The target is FAD assembly factor SdhE from Suttonella.

Target sequence: MNPRLKWLCRRGMKELDLLMESYLQQDYPQASKARQVAFEKLLGYQDPLILDLLFGRERDADAEVQALIDILHDYQVAKAGE

Starting nanobody (VHH), numbered sequentially along the chain: QVQLVESGGGLVQPGGSLRLSCAASGSDFSEKAMGWYRQAPGKQRELVAHITRRGMTNYADSVKGRFTISRDNAKNTVYLQMNSLKPEDTAVYYCNEIGLGMEDGRIVVVPNYDSWGQGTQVTVSS

The two are predicted to dock like this:
């Protein structure tokens, strides 16, 4: 696991931290280069924008970032059991 | 905009089974996570099970192991197979779309509050 990326996943909101760290640990190592670049780009966004994208209030013009957001959305829906 | 029609409810004895169906009409069914809720008399509507657009599932503890949610995107339909039914399962059952929202600093699943159907009654009694 890349220590710099792990540090960037820590944003101070527990559920967002867990979502980002889970992707970095489980999916990122086997992801395509394009998907890895999109994840690193997403980590550079401010949390309000990430939440807007995740909740569907906004869509990203970068198709690779939006595809990643759709994956993260599905993971969060499946994980949020209540 | 979206319309949801629940069916398959009925009167059944404890230990019995029922299969609920929810026909959705409107665009983008395959792009929506879906869930089943229930509401017993005098209680708040509660989420029972949900399924993502890619088929990942989650269940309330009270029904885990007894209920199975599934979907058929070609038919725009979501199902709830209910086995080993108990009197506590008596309620009106509703399907709905599932999204994400924020509640008390937590990311939670939320229904489309503007699109509830009439529901289907499930009654489990001896």
């Amino acid at each position: 696991m890349n220590p710099r990326l792990k540090w960037l996943c820590r944003r101070g909101m527990k559920e967002l931290d867990l979502l980002m760290e889970s992707y970095l640990q489980q999916d990122y190592p086997q992801a395509s280069k394009a998907r890895q670049v999109a994840f690193e780009k997403l980590l550079g966004y401010q949390d309000p924008l990430i939440l807007d994208l995740l909740f569907g209030r906004e869509r990203d013009a970068d198709a690779e970032v939006q595809a990643l957001i759709d994956i993260l959305h599905d993971y969060q829906v499946a994980k949020a059991g209540e | 905009q979206v319309q949801l029609v629940e069916s398959g409810g009925g009167l059944v004895q404890p230990g019995g089974s029922l299969r609920l169906s929810c026909a959705a009409s409107g665009s983008d069914f395959s792009e929506k996570a879906m869930g089943w809720y229930r509401q017993a008399p005098g209680k708040q509507r509660e989420l029972v099970a949900h399924i993502t657009r890619r088929g990942m599932t989650n269940y309330a503890d009270s029904v885990k192991g007894r209920f199975t949610i599934s979907r058929d995107n070609a038919k725009n339909t979501v199902y709830l197979q209910m086995n080993s039914l108990k009197p506590e399962d008596t309620a009106v059952y509703y399907c709905n779309e599932i999204g994400l929202g924020m509640e008390d600093g937590r990311i939670v699943v939320v229904p489309n509050y503007d699109s509830w159907g009439q529901g289907t009654q499930v009654t489990v009694s001896s």

All effects on binding are predictions made by scoring modelled interfaces, so neither the structures nor the outcomes are measured.

The first variant carries H50F in CDR2, where the histidine hydrogen-bonds to the backbone of target V77 and rests against V77 and G81. It scores below the starting design, which remains the parent sequence. The variant cannot be placed reliably on the target, but phenylalanine has no side-chain donor, so losing the hydrogen bond is a plausible cause.

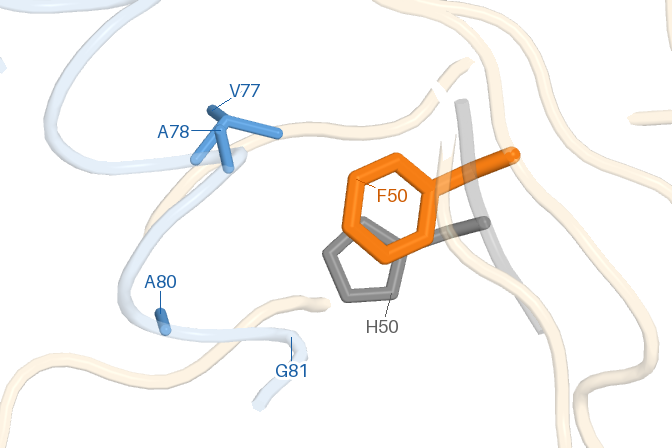
H50F beside target V77, A78, A80 and G81, with the old side chain in gray, the new one in orange and target residues in blue. Only one of the repeated predictions is pictured each time, with dashes for its possible hydrogen bonds; some don't hold up in repeat predictions, and the text doesn't count them.

L100I+V108L alters two CDR3 residues. L100 lies against target L54, F55, H73, Q76 and V77, while V108 has no consistent partner. The pair scores far below the parent sequence and yields no dependable binding geometry. Isoleucine branches closer to the backbone than leucine and may fit this patch poorly, although the effects of the two changes cannot be separated.

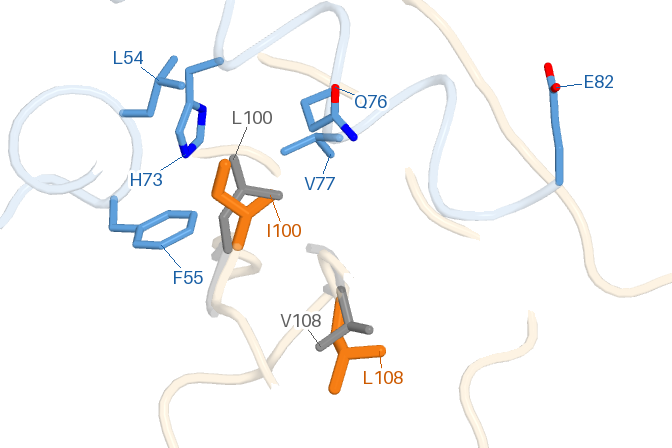
L100I+V108L with target L54, F55, H73, Q76, V77 and E82.

I107F replaces a CDR3 isoleucine that contacts target M13, E15, F55 and Q76 and hydrogen-bonds to E15 through its backbone. This variant scores above the parent sequence and takes its place. F107 keeps the packing with target E15, F55 and Q76 and reaches L51, giving up M13 and the hydrogen bond. The larger ring probably fills the hydrophobic surface around target L51 and F55 more completely.

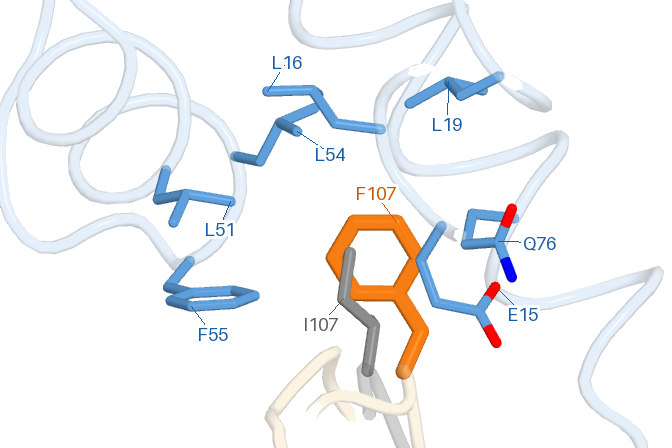
I107F among target E15, L16, L19, L51, L54, F55 and Q76.

R54F+L100F puts aromatic rings in both CDR2 and CDR3. In the parent sequence, R54 forms a salt bridge with target D74, and L100 touches target F55, Q76 and V77. The result scores far below the parent sequence, and its placement is too uncertain to assign contacts. The lost charge pair, crowding at position 100, or both could be responsible.

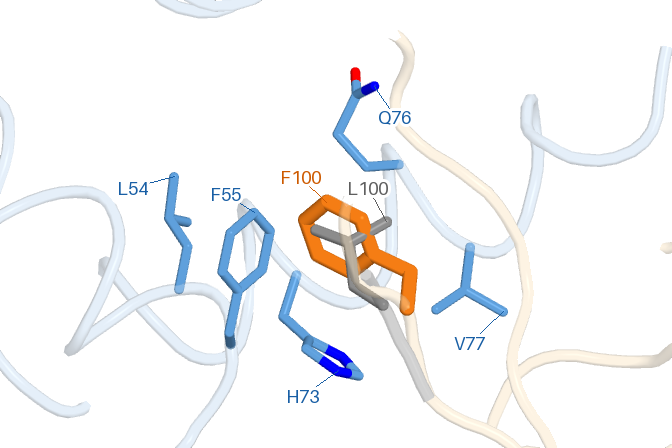
The L100F change with target L54, F55, H73, Q76 and V77.

R53Q removes a CDR2 charge. The arginine hydrogen-bonds to the backbone of target D70 and lies against D74, forming a salt bridge with it. The variant scores about level with the parent sequence and is not kept. The backbones of Q53 and its neighbor R54 now hydrogen-bond to target D74, and R54 also packs against it, which may make up for the lost interactions.

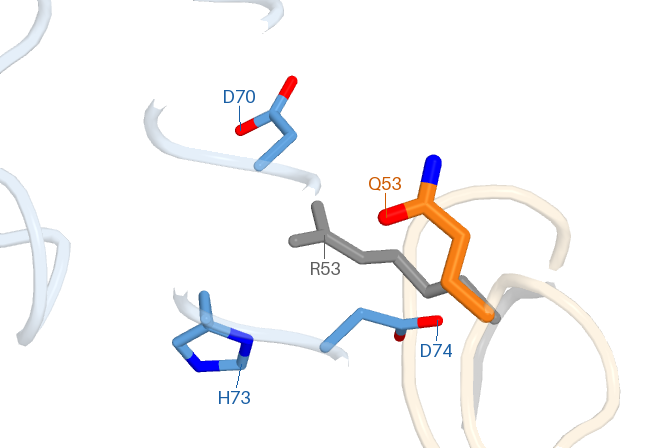
R53Q near target D70, H73 and D74.

G105K adds a long, positive side chain to CDR3, at a glycine that only grazes target E15. The score is essentially unchanged, and the glycine stays. Lysine also makes only glancing contact with target E15. An opposite charge nearby seems to add little when no salt bridge forms.

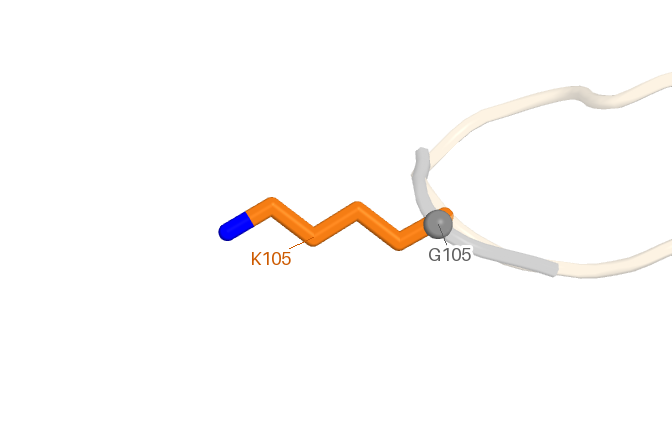
G105K, with no target residue close enough to be drawn.

T52R changes a small CDR2 residue that sits against target V77 and A78. It scores far below the parent sequence. R52 instead contacts target D74 and hydrogen-bonds to its backbone. Binder V109 gains contact with target A80, but H50 loses its bond to the target V77 backbone and M56 leaves target A78. Arginine is probably too large for this site and disturbs the fit of its neighbors.

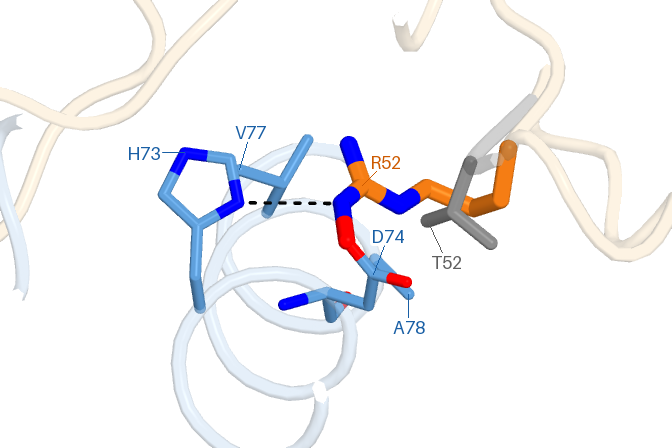
T52R with target H73, D74, V77 and A78.

R54S+Y113E replaces the arginine that pairs with target D74, along with a CDR3 tyrosine that has no lasting target contact. Scoring above the parent sequence, this variant becomes the new one. S54 hydrogen-bonds to target D74 through both backbone and side chain, while E113 also finds no steady partner. A compact polar residue may suit the aspartate better than a flexible arginine, but an indirect effect of E113 is possible, so neither change can be credited alone.

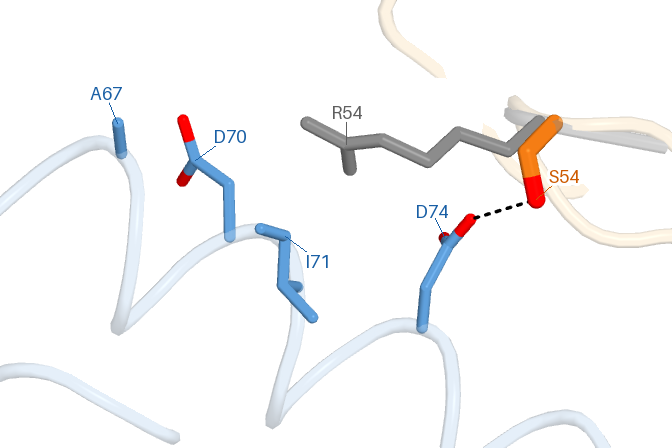
The R54S change near target A67, D70, I71 and D74.

H50R returns to the histidine that touches target V77 and hydrogen-bonds to its backbone. The variant scores above the parent sequence, and R50 is carried forward. Arginine bonds to the backbones of both target V77 and A80. Framework L47 now packs against target E82 and makes a backbone hydrogen bond to it, and R53 bonds to target H73, although L100 loses target V77. Arginine's reach and donor groups likely help hold the target's C-terminal tail, consistent with the drop for phenylalanine, which cannot donate.

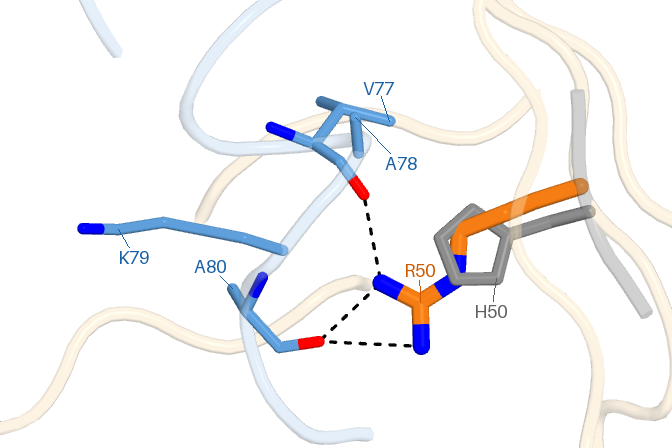
H50R beside target V77, A78, K79 and A80.

F107H substitutes a smaller, polar ring for the phenylalanine, which now contacts target E15, L19, L51, F55 and Q76. The score falls far below that of the parent sequence. H107 retains target E15 and F55 and hydrogen-bonds to E15 and Q76, and binder L100 picks up target H73 and V77. However, position 107 no longer reaches target L19 or L51, and the new polar bonds apparently cannot replace that hydrophobic packing.

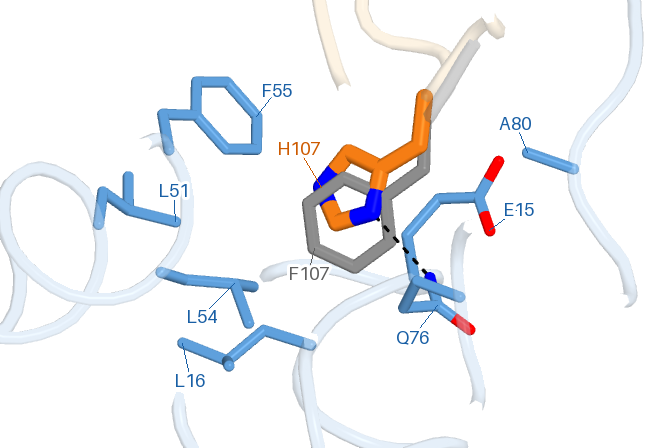
F107H among target E15, L16, L51, L54, F55, Q76 and A80.

V109L lengthens a CDR3 valine that rests on target V77 and A80 and shares a backbone-to-backbone hydrogen bond with G81. It scores below the parent sequence. Leucine keeps the packing but loses that bond. Despite some gains elsewhere, such as binder A33 meeting target V77, L47 releases target E82 and R53 loses a salt bridge with target D70. The longer side chain may push the target's tail out of position.

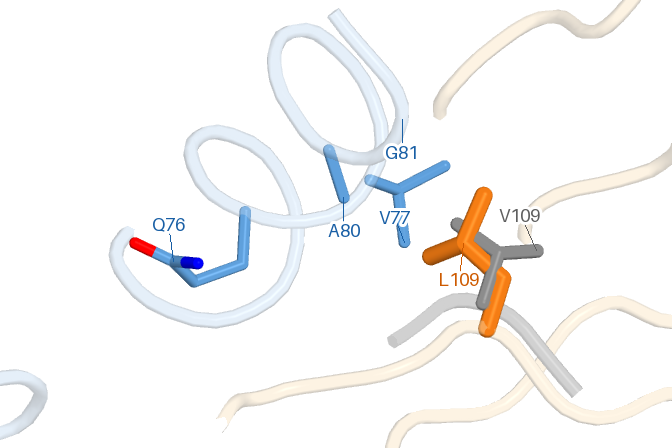
V109L with target Q76, V77, A80 and G81.

G101S adds a small side chain where CDR3 just brushes target F55. Variant and parent sequence score about alike, so G101 is retained. Serine has the same marginal contact, which suggests there is room for it but little for its hydroxyl to do.

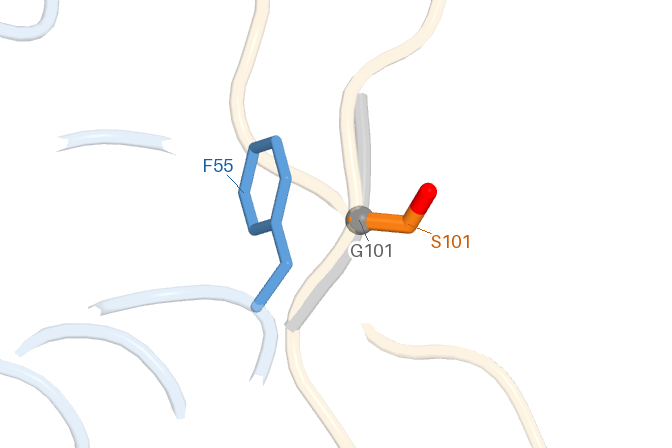
G101S near target F55.

G99V replaces another CDR3 glycine, this one in faint contact with target H73 and V77. This change scores below the parent sequence. Valine makes no stable target contact. Binder R50 gains target A78 and L100 gains target H73, but L47 loses target E82 and F107 loses target L19. The effect looks indirect: glycine may permit a loop shape that a branched residue resists.

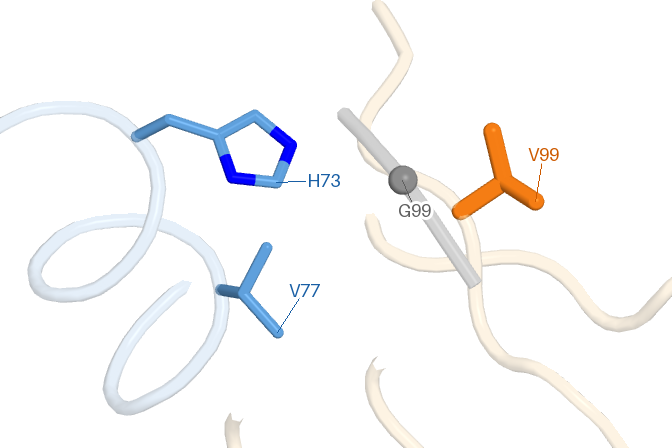
G99V near target H73 and V77.

L100F is next made alone, at a leucine that now touches target F55 and Q76. The variant scores below the parent sequence. The ring extends its contacts to target L54, H73 and V77, and CDR2 gains hydrogen bonds to target D74 and E82. Meanwhile, L47 separates from target E82 and R53 loses its bond to target H73. Accommodating the ring seems to shift the interface at a cost greater than the extra packing repays.

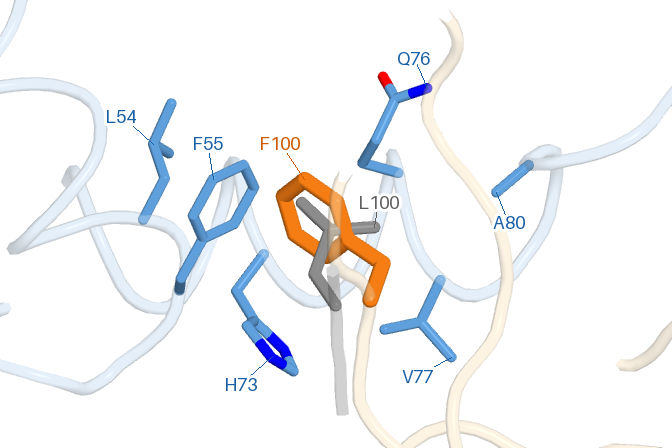
L100F among target L54, F55, H73, Q76, V77 and A80.

F107I restores the original isoleucine in place of the ring that spans target E15, L19, L51, F55 and Q76. The reversion scores below the parent sequence. I107 recovers target M13 and the backbone hydrogen bond to E15 but misses L19 and L51. Binder L100 packs more widely, while V109 loses its hold on target V77, A80 and G81. This supports the idea that the ring's reach toward the target leucines matters in this background too.

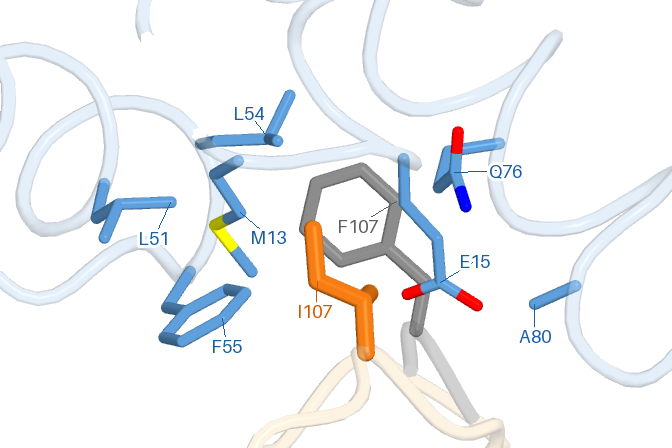
F107I with target M13, E15, L51, L54, F55, Q76 and A80.

F107N puts a short amide at the same site, where phenylalanine covers target L19, L51 and F55 as well as E15 and Q76. It scores far below the parent sequence. Asparagine touches only target E15. Hydrogen bonds from L47 to target E82 and from R53 to target H73 disappear, as does the contact of V109 with target A80. With both polar replacements faring worse than isoleucine, position 107 appears to need hydrophobic character first and size second.

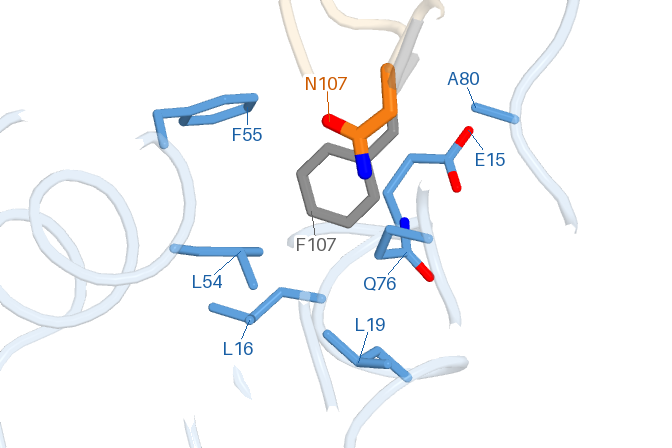
F107N among target E15, L16, L19, L54, F55, Q76 and A80.

G105L places a hydrophobic side chain at the glycine that skims target E15. The score hardly moves, and the parent sequence stands. Leucine only grazes target M13 and E15, and binder R53 loses its bond to the target D70 backbone. As with lysine, the side chain probably lies too far toward the edge of the interface to contribute.

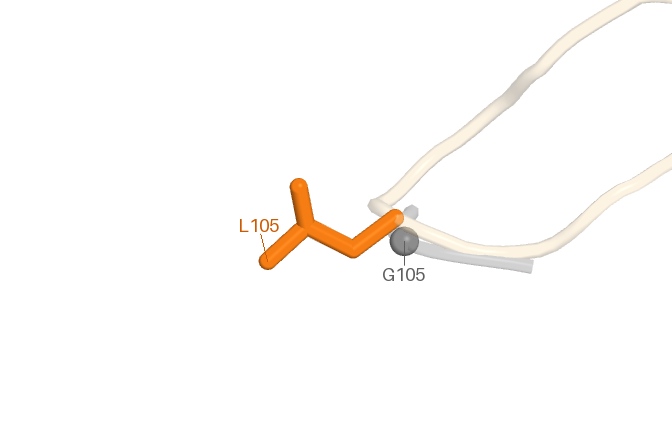
G105L, with no target residue near enough to be shown.

M102L+V109Y changes two contacting residues in CDR3. M102 lies against target M13 and F55, while V109 touches target V77 and A80 and bonds to the G81 backbone. Together they score far below the parent sequence. L102 keeps methionine's partners. Y109 stays on target V77 and hydrogen-bonds to the Q76 backbone but loses A80 and G81. Some contacts form elsewhere, yet L47 leaves target E82 and R50 loses its bond to target A80. Tyrosine displacing the tail would agree with V109L, though a cost from M102L cannot be excluded.

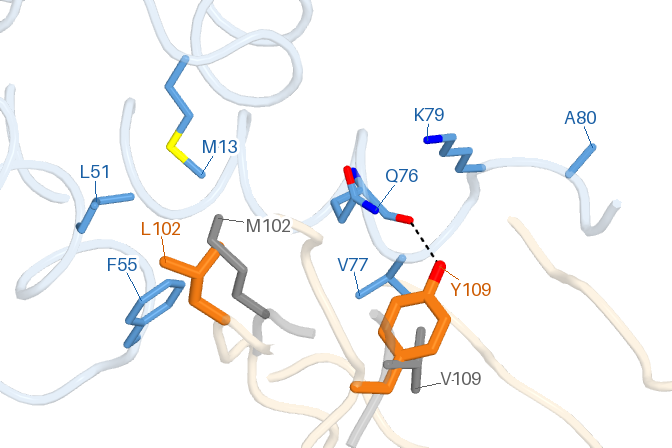
M102L+V109Y with target M13, L51, F55, Q76, V77, K79 and A80.

L100Q swaps the leucine on target F55 and Q76 for a polar residue of similar size. The variant scores far below the parent sequence. Glutamine touches the same residues and binder M102 gains target L51, but F107 loses target L19, and the hydrogen bonds from L47 to target E82 and from R53 to target H73 break. The local contacts alone do not explain the drop. One possibility is the cost of burying an amide without a hydrogen-bond partner.

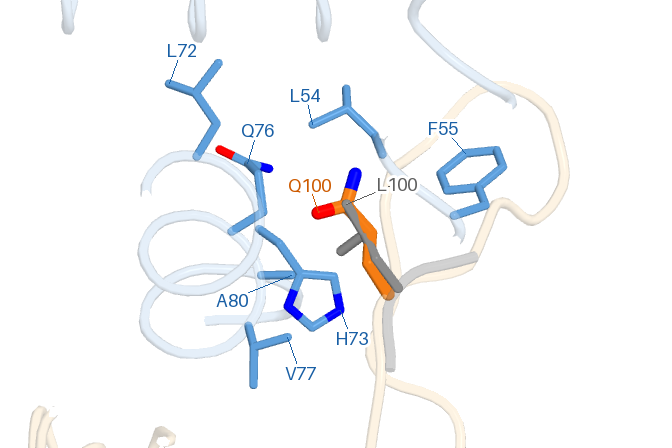
L100Q among target L54, F55, L72, H73, Q76, V77 and A80.

The best design overall carries H50R+R54S+I107F+Y113E. It scores far above the starting nanobody, and its interface is predicted with confidence.

Final sequence: QVQLVESGGGLVQPGGSLRLSCAASGSDFSEKAMGWYRQAPGKQRELVARITRSGMTNYADSVKGRFTISRDNAKNTVYLQMNSLKPEDTAVYYCNEIGLGMEDGRFVVVPNEDSWGQGTQVTVSS

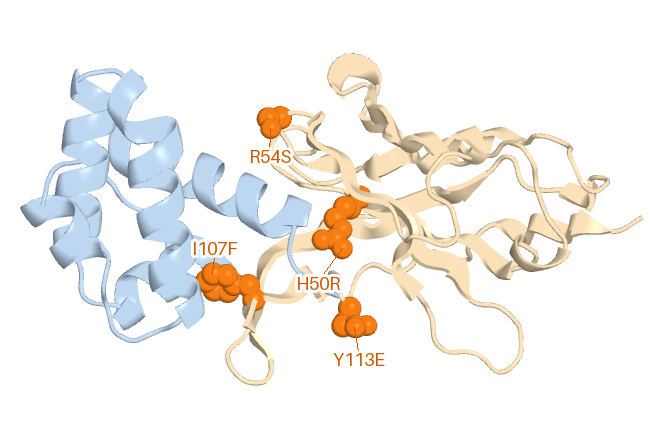
The whole final complex, with the target in pale blue, the binder in pale orange and side chains that differ from the start as orange spheres.

The predictions favor a binder that covers the hydrophobic patch around target F55 with CDR3. Phenylalanine is the best residue tried at binder position 107, where it reaches target L19 and L51. Leucine is preferred at 100, and M102 adds contact with target M13 and F55, though it is never changed alone.

Along the target's last helix and tail, the predictions favor hydrogen-bond donors beside compact packing residues. Arginine at binder position 50 engages the backbone of target V77 and A80, threonine at 52 fits against the helix, and valine at 109 lies along the tail, whose end meets binder L47 and V108. Polar residues at 53 and 54 suit target D74, apparently without needing a positive charge at either particular position, although serine at 54 is favored only as tested, together with Y113E.

The changes tried at binder positions 101 and 105 make little predicted difference. Those to avoid are polar side chains at 100 or 107, a residue with no donor at 50, valine in place of G99, and added bulk at 52, 100 or 109, where new contacts tend to come at the expense of others along the target's last helix and tail.